# Designing a minibinder for a winged helix-turn-helix regulator

The target is a winged helix-turn-helix transcriptional regulator from Pseudomonadota.

Target sequence: MKAIAHPLRLKILCVLGEDQVSVQEIVEAVGTSQSNISQHLAILRDKGILSARKDANRVFYRVSDRRTLRLILLMREVFCGIPAPT

Starting binder: SLSPKELLRYMKRYAKKHPEESIAFGASFLDYLLDEFSQKEILRLLDKLSPEEVLAIMIERFLRKVERRAGGGRSPEEIIEIVAAKFKAIARQ

The predicted pose of the binder on its target:
């Protein structure tokens, strides 16, 4: 869980929310290089926070564990200002 | 003193107004909170409690640790007081 305690990784999680999001969409939303984003996504995946799915030439990420997702949605509201779904 | 619930309410307000600053601060704050809990322990709590209750427990344990360990360089207490002061100012508006 400690992997979420990084500014860029927290921002990535806020962009994801409860969605399945492509790497290109994350890059556009966060605003740093694709290489940098991919490195941080790999860290989050290797720690079991995210899972990846490949679809043709695109890679999609989502939060992998439902309990972790519940906590991330709260952190998204508290730190990113995005309300949790009702 | 500021309860975990009051702190979270203030942080939500601050994040709506200043999301980039809130994200940067939140990462440091989470780093301190997560020092006290394994992933297994957090997931076990989430099986039984709301995310708000779990985060409040994490904040309370962190504050107890800080109270016991008073002193040293840049302390977690300094970060908590800065957050509380910022969010008290926002909450007054």
């Amino acid at each position: 869980m400690k992997a979420i305690a990084h500014p860029l990784r927290l921002k990535i999680l806020c962009v994801l929310g409860e969605d399945q999001v492509s790497v290109q969409e994350i890059v556009e939303a966060v605003g740093t290089s694709q290489s940098n984003i991919s490195q941080h996504l790999a860290i989050l995946r290797d720690k079991g926070i995210l899972s990846a799915r490949k679809d043709a030439n695109r890679v999609f990420y989502r939060v992998s564990d439902r309990r972790t997702l519940r906590l991330i949605l709260l952190m998204r509201e508290v730190f990113c200002g995005i309300p949790a779904p009702t | 003193s500021l309860s975990p619930k009051e702190l979270l309410r203030y942080m939500k307000r601050y994040a709506k107004k200043h999301p980039e600053e809130s994200i940067a601060f939140g990462a440091s704050f989470l780093d301190y909170l997560l020092d006290e809990f394994s992933q297994k322990e957090i997931l076990r709590l989430l099986d039984k409690l709301s995310p708000e209750e779990v985060l409040a427990i994490m904040i309370e344990r962190f504050l107890r640790k800080v109270e016991r360990r008073a002193g040293g360089g840049r302390s977690p207490e300094e970060i908590i007081e800065i957050v509380a002061a910022k969010f008290k100012a926002i909450a007054r508006q």

All structures and binding outcomes here are computational predictions, not measurements.

## 1. S22A

The S22A variant is predicted to bind about as well as the starting design. In binder helix 2, serine hydrogen-bonds to the backbone of target F79; alanine has no hydroxyl and only grazes that residue. The bond appears dispensable, although changes elsewhere, including a new salt bridge from binder K12 to target E77, may offset its loss. The starting design stays.

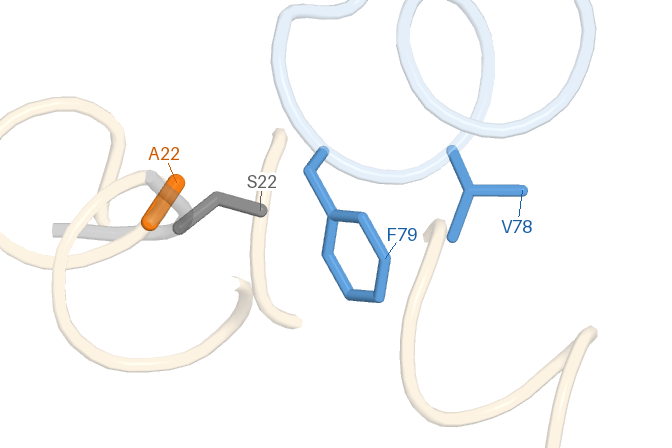
S22A near target V78 and F79, with the old side chain gray, the new one orange and target residues blue. These views use one predicted model apiece and draw its polar contacts as dashes; a bond that most other predictions lack is treated as absent in the text.

## 2. I23L

According to the prediction, I23L binds better than the starting design. In helix 2, isoleucine contacts target P7, L10 and C80 and shares a backbone hydrogen bond with F79. Leucine, which branches farther from the backbone, lies against target L10 and K11 instead.

The binder also settles differently: its F25 reaches target F79, its F29 reaches M75 and its K12 pairs with E77, while its E20 loses a salt bridge to K11. The benefit may come from this broader rearrangement. I23L is carried forward as the best design so far.

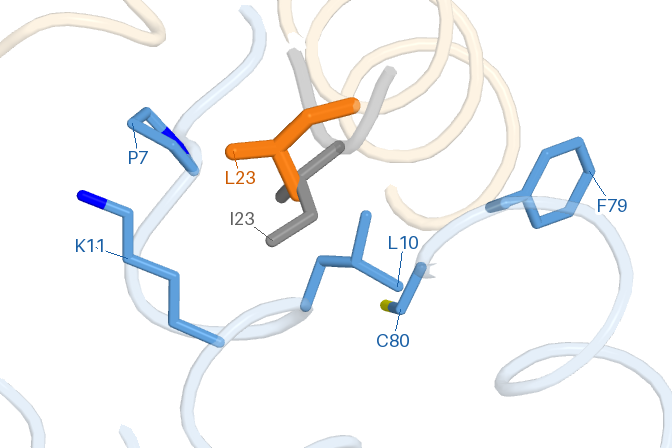
I23L with target P7, L10, K11, F79 and C80.

## 3. F25A

With F25A, the binder likely ranks below the best design so far. The phenylalanine in helix 2 rests against target F79, which alanine scarcely reaches. Losing this aromatic contact probably outweighs a new one between binder V54 and target L71, and F25 stays.

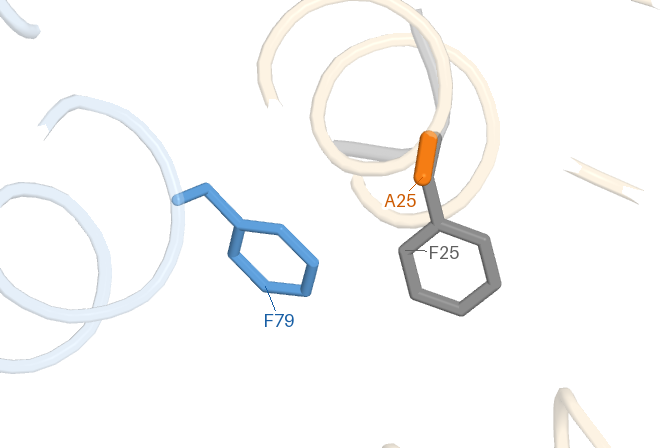
F25A beside target F79.

## 4. F25Q/L30N/L34F/Q39L

The F25Q/L30N/L34F/Q39L variant is expected to bind less strongly than the best design so far. In helix 2, Q25 largely loses target F79, and polar N30 keeps target L10 but trades R9 and L13 for M75. F34 retains target I49 but gives up L44 and K47, including a backbone hydrogen bond to the latter. In helix 3, L39 still touches target G48 but cannot hydrogen-bond to it.

Binder D35 gains salt bridges to target R9 and K47, apparently too little to replace the lost packing. No single edit can be blamed, and none is kept.

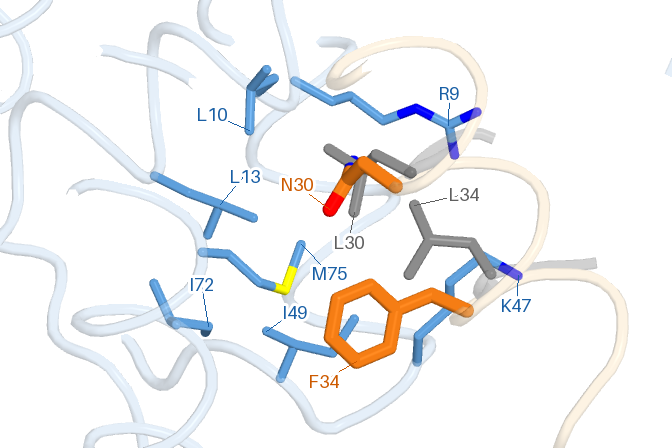
L30N and L34F near target R9, L10, L13, K47, I49 and M75.

## 5. A27M/L30H/D31L/L55F

For A27M/L30H/D31L/L55F, the modelled interface is far worse than that of the best design so far. In helix 2, M27 keeps target P7 and L10, but H30 loses L13. Uncharged L31 forfeits the salt bridge to target R9 and hydrogen bonds to the A5 and H6 backbone.

In helix 4, F55 adds target V78 and F79 to leucine's partners L71, L74 and M75. Meanwhile, binder L46 loses target L71 and binder I59 loses F79, so the larger ring may displace its neighbors. The set is dropped.

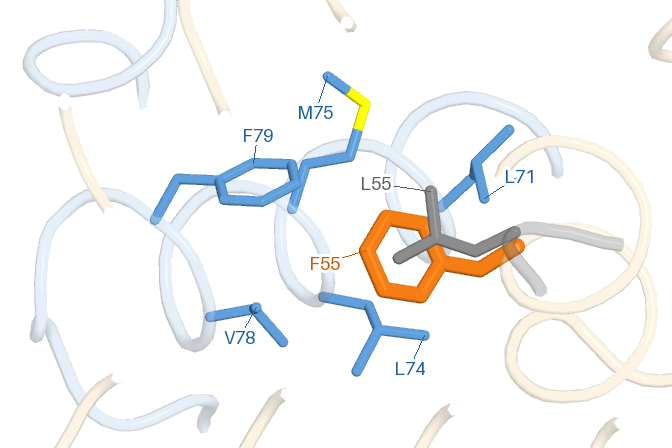
L55F among target L71, L74, M75, V78 and F79.

## 6. G26M

According to the prediction, G26M binds far worse than the best design so far. Glycine in helix 2 lies just within reach of target L10 and F79. Methionine contacts both, plus M75 and R76, but binder A27 loses target P7, and binder L46 and L55 both lose L71. The long side chain probably wedges the surfaces apart, so G26 stays.

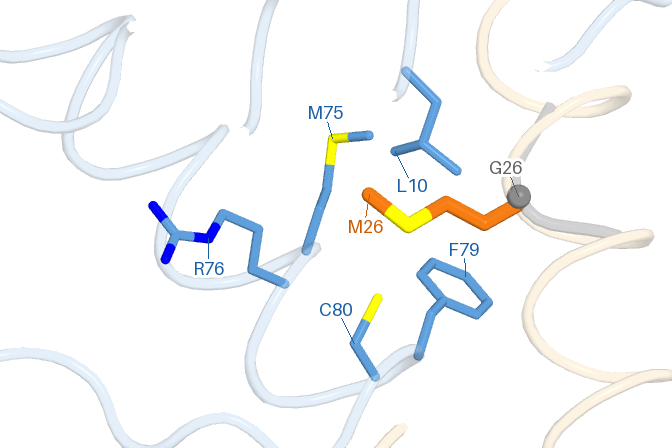
G26M near target L10, M75, R76 and F79.

## 7. A91Y

With A91Y, the binder likely ranks alongside the best design so far. Alanine in helix 5 only brushes target P7, whereas tyrosine lies against both H6 and P7. There is apparently room for a ring here, but the added contact brings no predicted benefit and the edit is not kept.

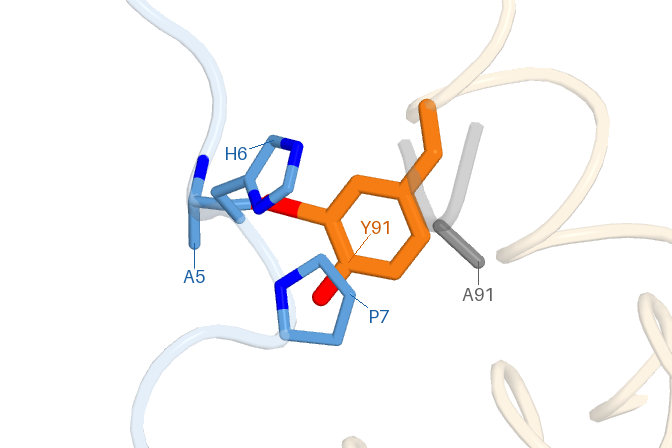
A91Y near target H6 and P7, with the old binder laid onto the new pose.

## 8. L46D

The L46D variant is expected to bind less strongly than the best design so far. Leucine in helix 3 sits against target R67 and L71. Aspartate makes little contact even with the oppositely charged R67, and binder L43 loses target D65. The site seems to need nonpolar bulk more than a complementary charge, and L46 stays.

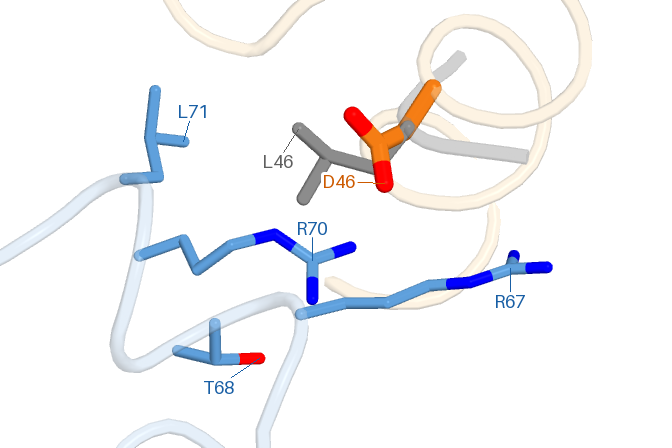
L46D near target R67 and L71.

## 9. A27F/L30N/D31M/D47Q

For A27F/L30N/D31M/D47Q, predicted binding is far worse than for the best design so far. F27 keeps target P7 and L10, but N30 only skims the patch that leucine covered. M31 loses the salt bridge to target R9 and the hydrogen bonds nearby, and Q47 in helix 3 loses the salt bridge to target R67. Binder L46 also leaves target L71. Weaker packing and two missing charge pairs plausibly combine, and the set is dropped.

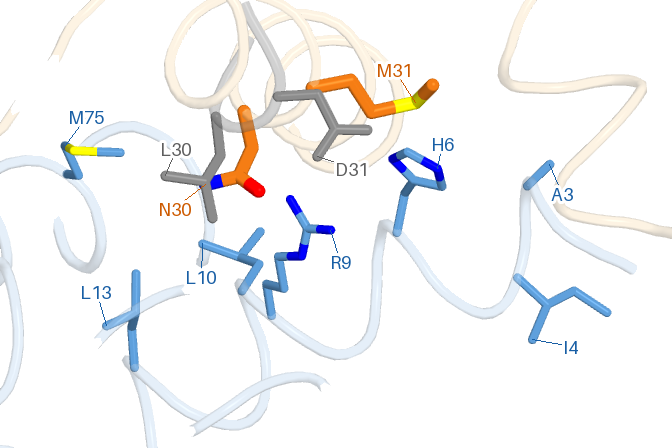
L30N and D31M near target H6, R9, L10, L13 and M75.

## 10. A27I/D35E/P51A/M58L

According to the prediction, A27I/D35E/P51A/M58L binds about as well as the best design so far. I27 preserves contact with target P7 and L10, and A51 in helix 4 preserves contact with R70. Binder positions 35 and 58 have no consistent partner before or after.

Binder D31 exchanges its salt bridge to target R9 for further contact and a hydrogen bond with H6, suggesting that its polar partner can vary. None of the edits is kept.

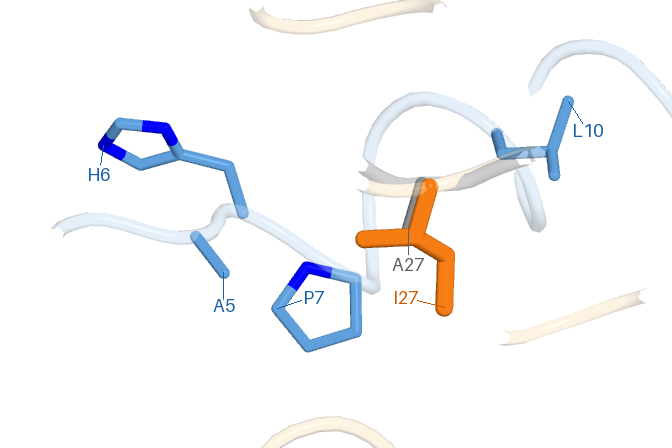
A27I near target P7 and L10.

## 11. G26I/D35Q/E52M/L55N

With G26I/D35Q/E52M/L55N, the binder likely ranks far below the best design so far. The model cannot place it reliably on the target, so the new contacts are unknown. Before the edits, binder E52 touches target L74, binder L55 covers L71, L74 and M75, and binder D35 has no stable partner. Crowding at position 26 and a polar amide at 55 are plausible but unproven causes. The set is dropped.

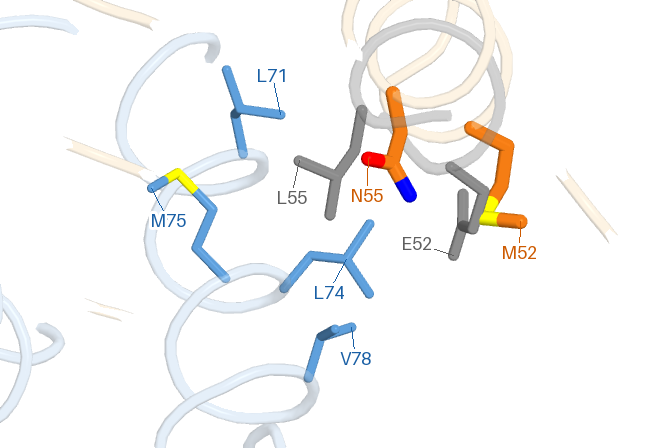
L55N and E52M near target L71, L74, M75 and V78, with the variant laid onto the earlier design's pose.

## 12. P51F

The P51F variant is expected to bind far less strongly than the best design so far. Proline, early in helix 4, touches target R70; phenylalanine reaches L74 as well. However, binder E52 loses target L74, and binder L46 and L55 lose L71. Since alanine is tolerated here in variant 10, bulk is a likelier problem than the loss of proline. P51 stays.

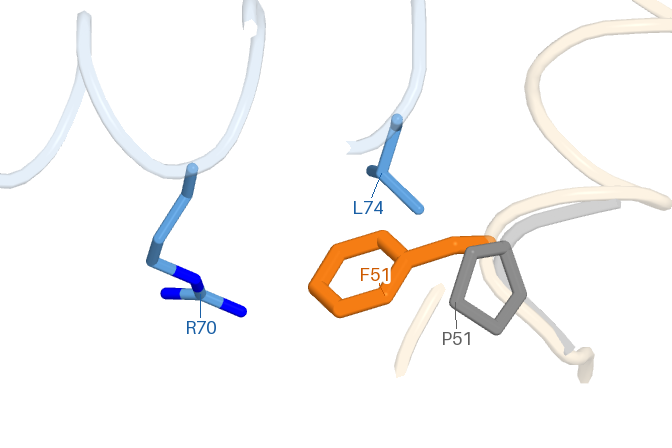
P51F near target R70 and L74, with the old binder laid onto the new pose.

## 13. F29Y

For F29Y, the modelled interface is worse than that of the best design so far. Both rings contact target M75 and F79 from helix 2, and binder V54 and L55 even gain contacts, so the contacts do not explain the decline. Placing a hydroxyl in nonpolar surroundings may carry a cost. F29 stays.

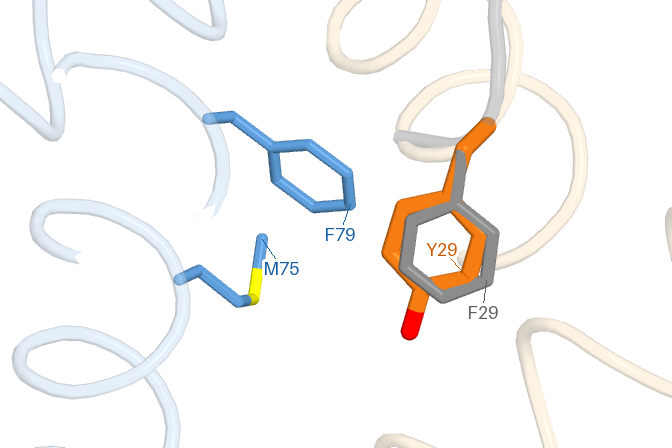
F29Y beside target M75 and F79.

## 14. A15S/A27E/L33E/A91I

According to the prediction, A15S/A27E/L33E/A91I binds far worse than the best design so far. E27 loses target P7 and L10, while S15 in helix 1 and E33 in helix 2 lose their faint contacts with the V78/F79 and M75 surfaces, respectively. The binder changes position, bringing its I91 to target V78. Two new charges facing nonpolar surface may drive the move, though no edit is isolated. The set is dropped.

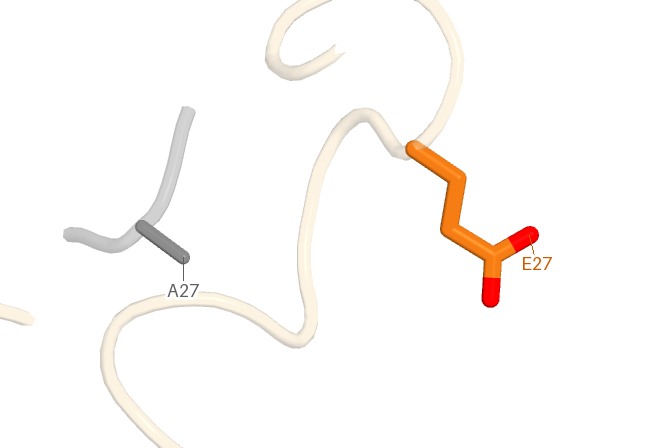
A27E, with the old binder laid onto the new pose and no target residue close enough to draw.

## 15. K5E/S22A/Q39I/L43I

With K5E/S22A/Q39I/L43I, the binder likely ranks above the best design so far. Position 5 in helix 1 has no lasting target contact with either charge, and A22 gives up the hydrogen bond to target F79. In helix 3, I39 still touches target G48 without glutamine's hydrogen bond, and I43 keeps leucine's partners, target D65 and R67.

These contacts offer no clear explanation. A subtly better fit or a more negative overall charge could help, but no edit can take the credit. All four are carried forward.

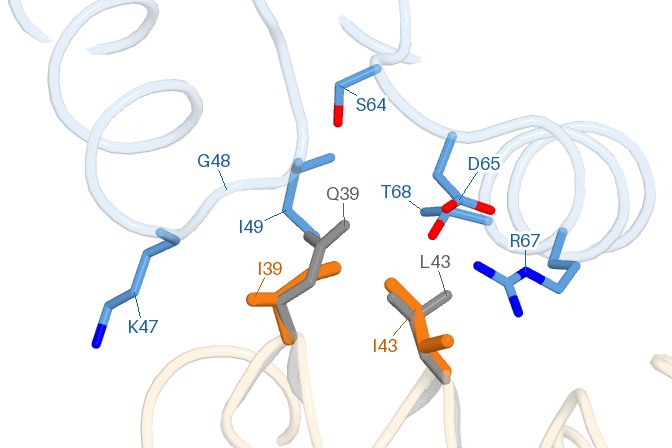
Q39I and L43I near target G48, D65 and R67.

## 16. L33M

The L33M variant is expected to bind about as strongly as the new best design so far. Flexible methionine in helix 2 makes fuller contact with target M75 than leucine does. Either nonpolar side chain appears adequate, and L33 stays.

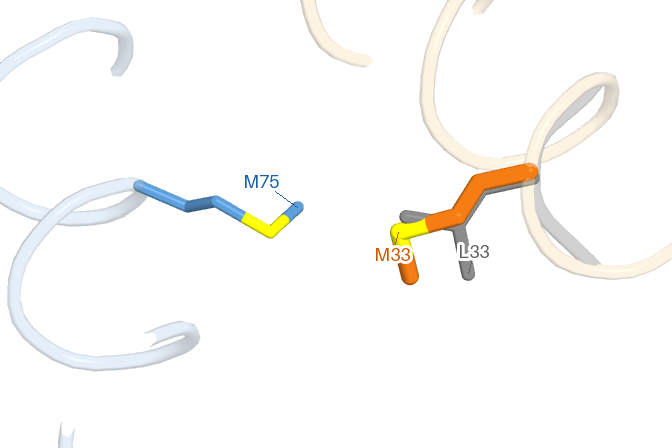
L33M beside target M75.

## 17. D35E

For D35E, predicted binding is about the same as for the best design so far. Neither acidic side chain in helix 2 holds a target contact, and binder L34 loses target I49 without evident cost. The edit is not kept.

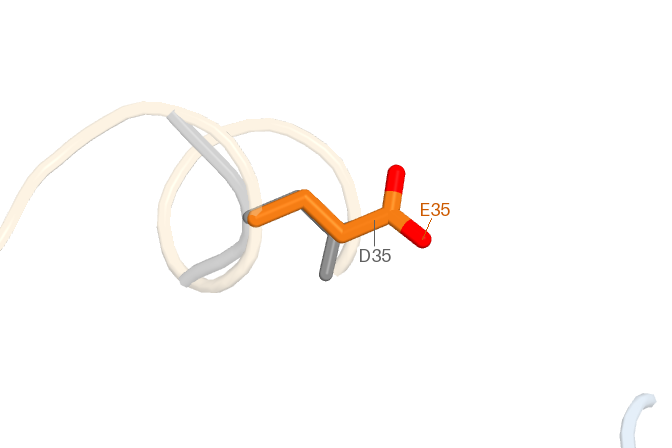
D35E, with no target residue close enough to draw.

## The final design

Variant 15 is the best overall, carrying K5E/S22A/I23L/Q39I/L43I. It is predicted to bind better than the starting design, with a confidently modelled interface.

Final binder: SLSPEELLRYMKRYAKKHPEEALAFGASFLDYLLDEFSIKEIIRLLDKLSPEEVLAIMIERFLRKVERRAGGGRSPEEIIEIVAAKFKAIARQ

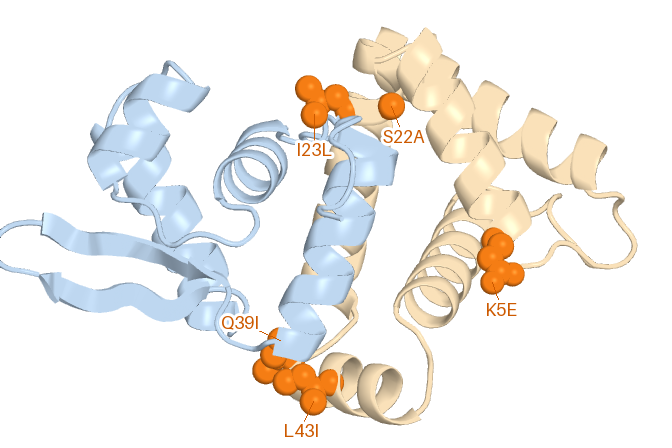
The final complex, with the target pale blue, the binder pale orange and side chains that differ from the start as orange spheres.

## What the target wants from a binder

The predictions favor a closely fitted, mostly nonpolar face. Binder helix 2 supplies leucine at 23 against target L10 and K11, and phenylalanine at 25 and 29 against the F79/M75 surface. Binder L46 in helix 3 and L55 in helix 4 cover target L71; every variant seen to lose the L46 contact there is predicted to bind worse.

Evidence from combined edits also supports binder leucines at 30, against target R9, L10 and L13, and at 34, against K47 and I49. It favors an uncharged residue at 27, and isoleucines at 39 and 43 belong to the best combination. Binder K12, D31 and D47 complement target E77, R9 and R67, though their individual worth is untested.

The predictions argue against bulk at binder positions 26 and 51, a small side chain at 25, a hydroxyl at 29 and aspartate at 46. Extra contact at 33 or 91 brings no predicted gain, and a larger side chain is disfavored when its new contacts come at the expense of its neighbors' packing.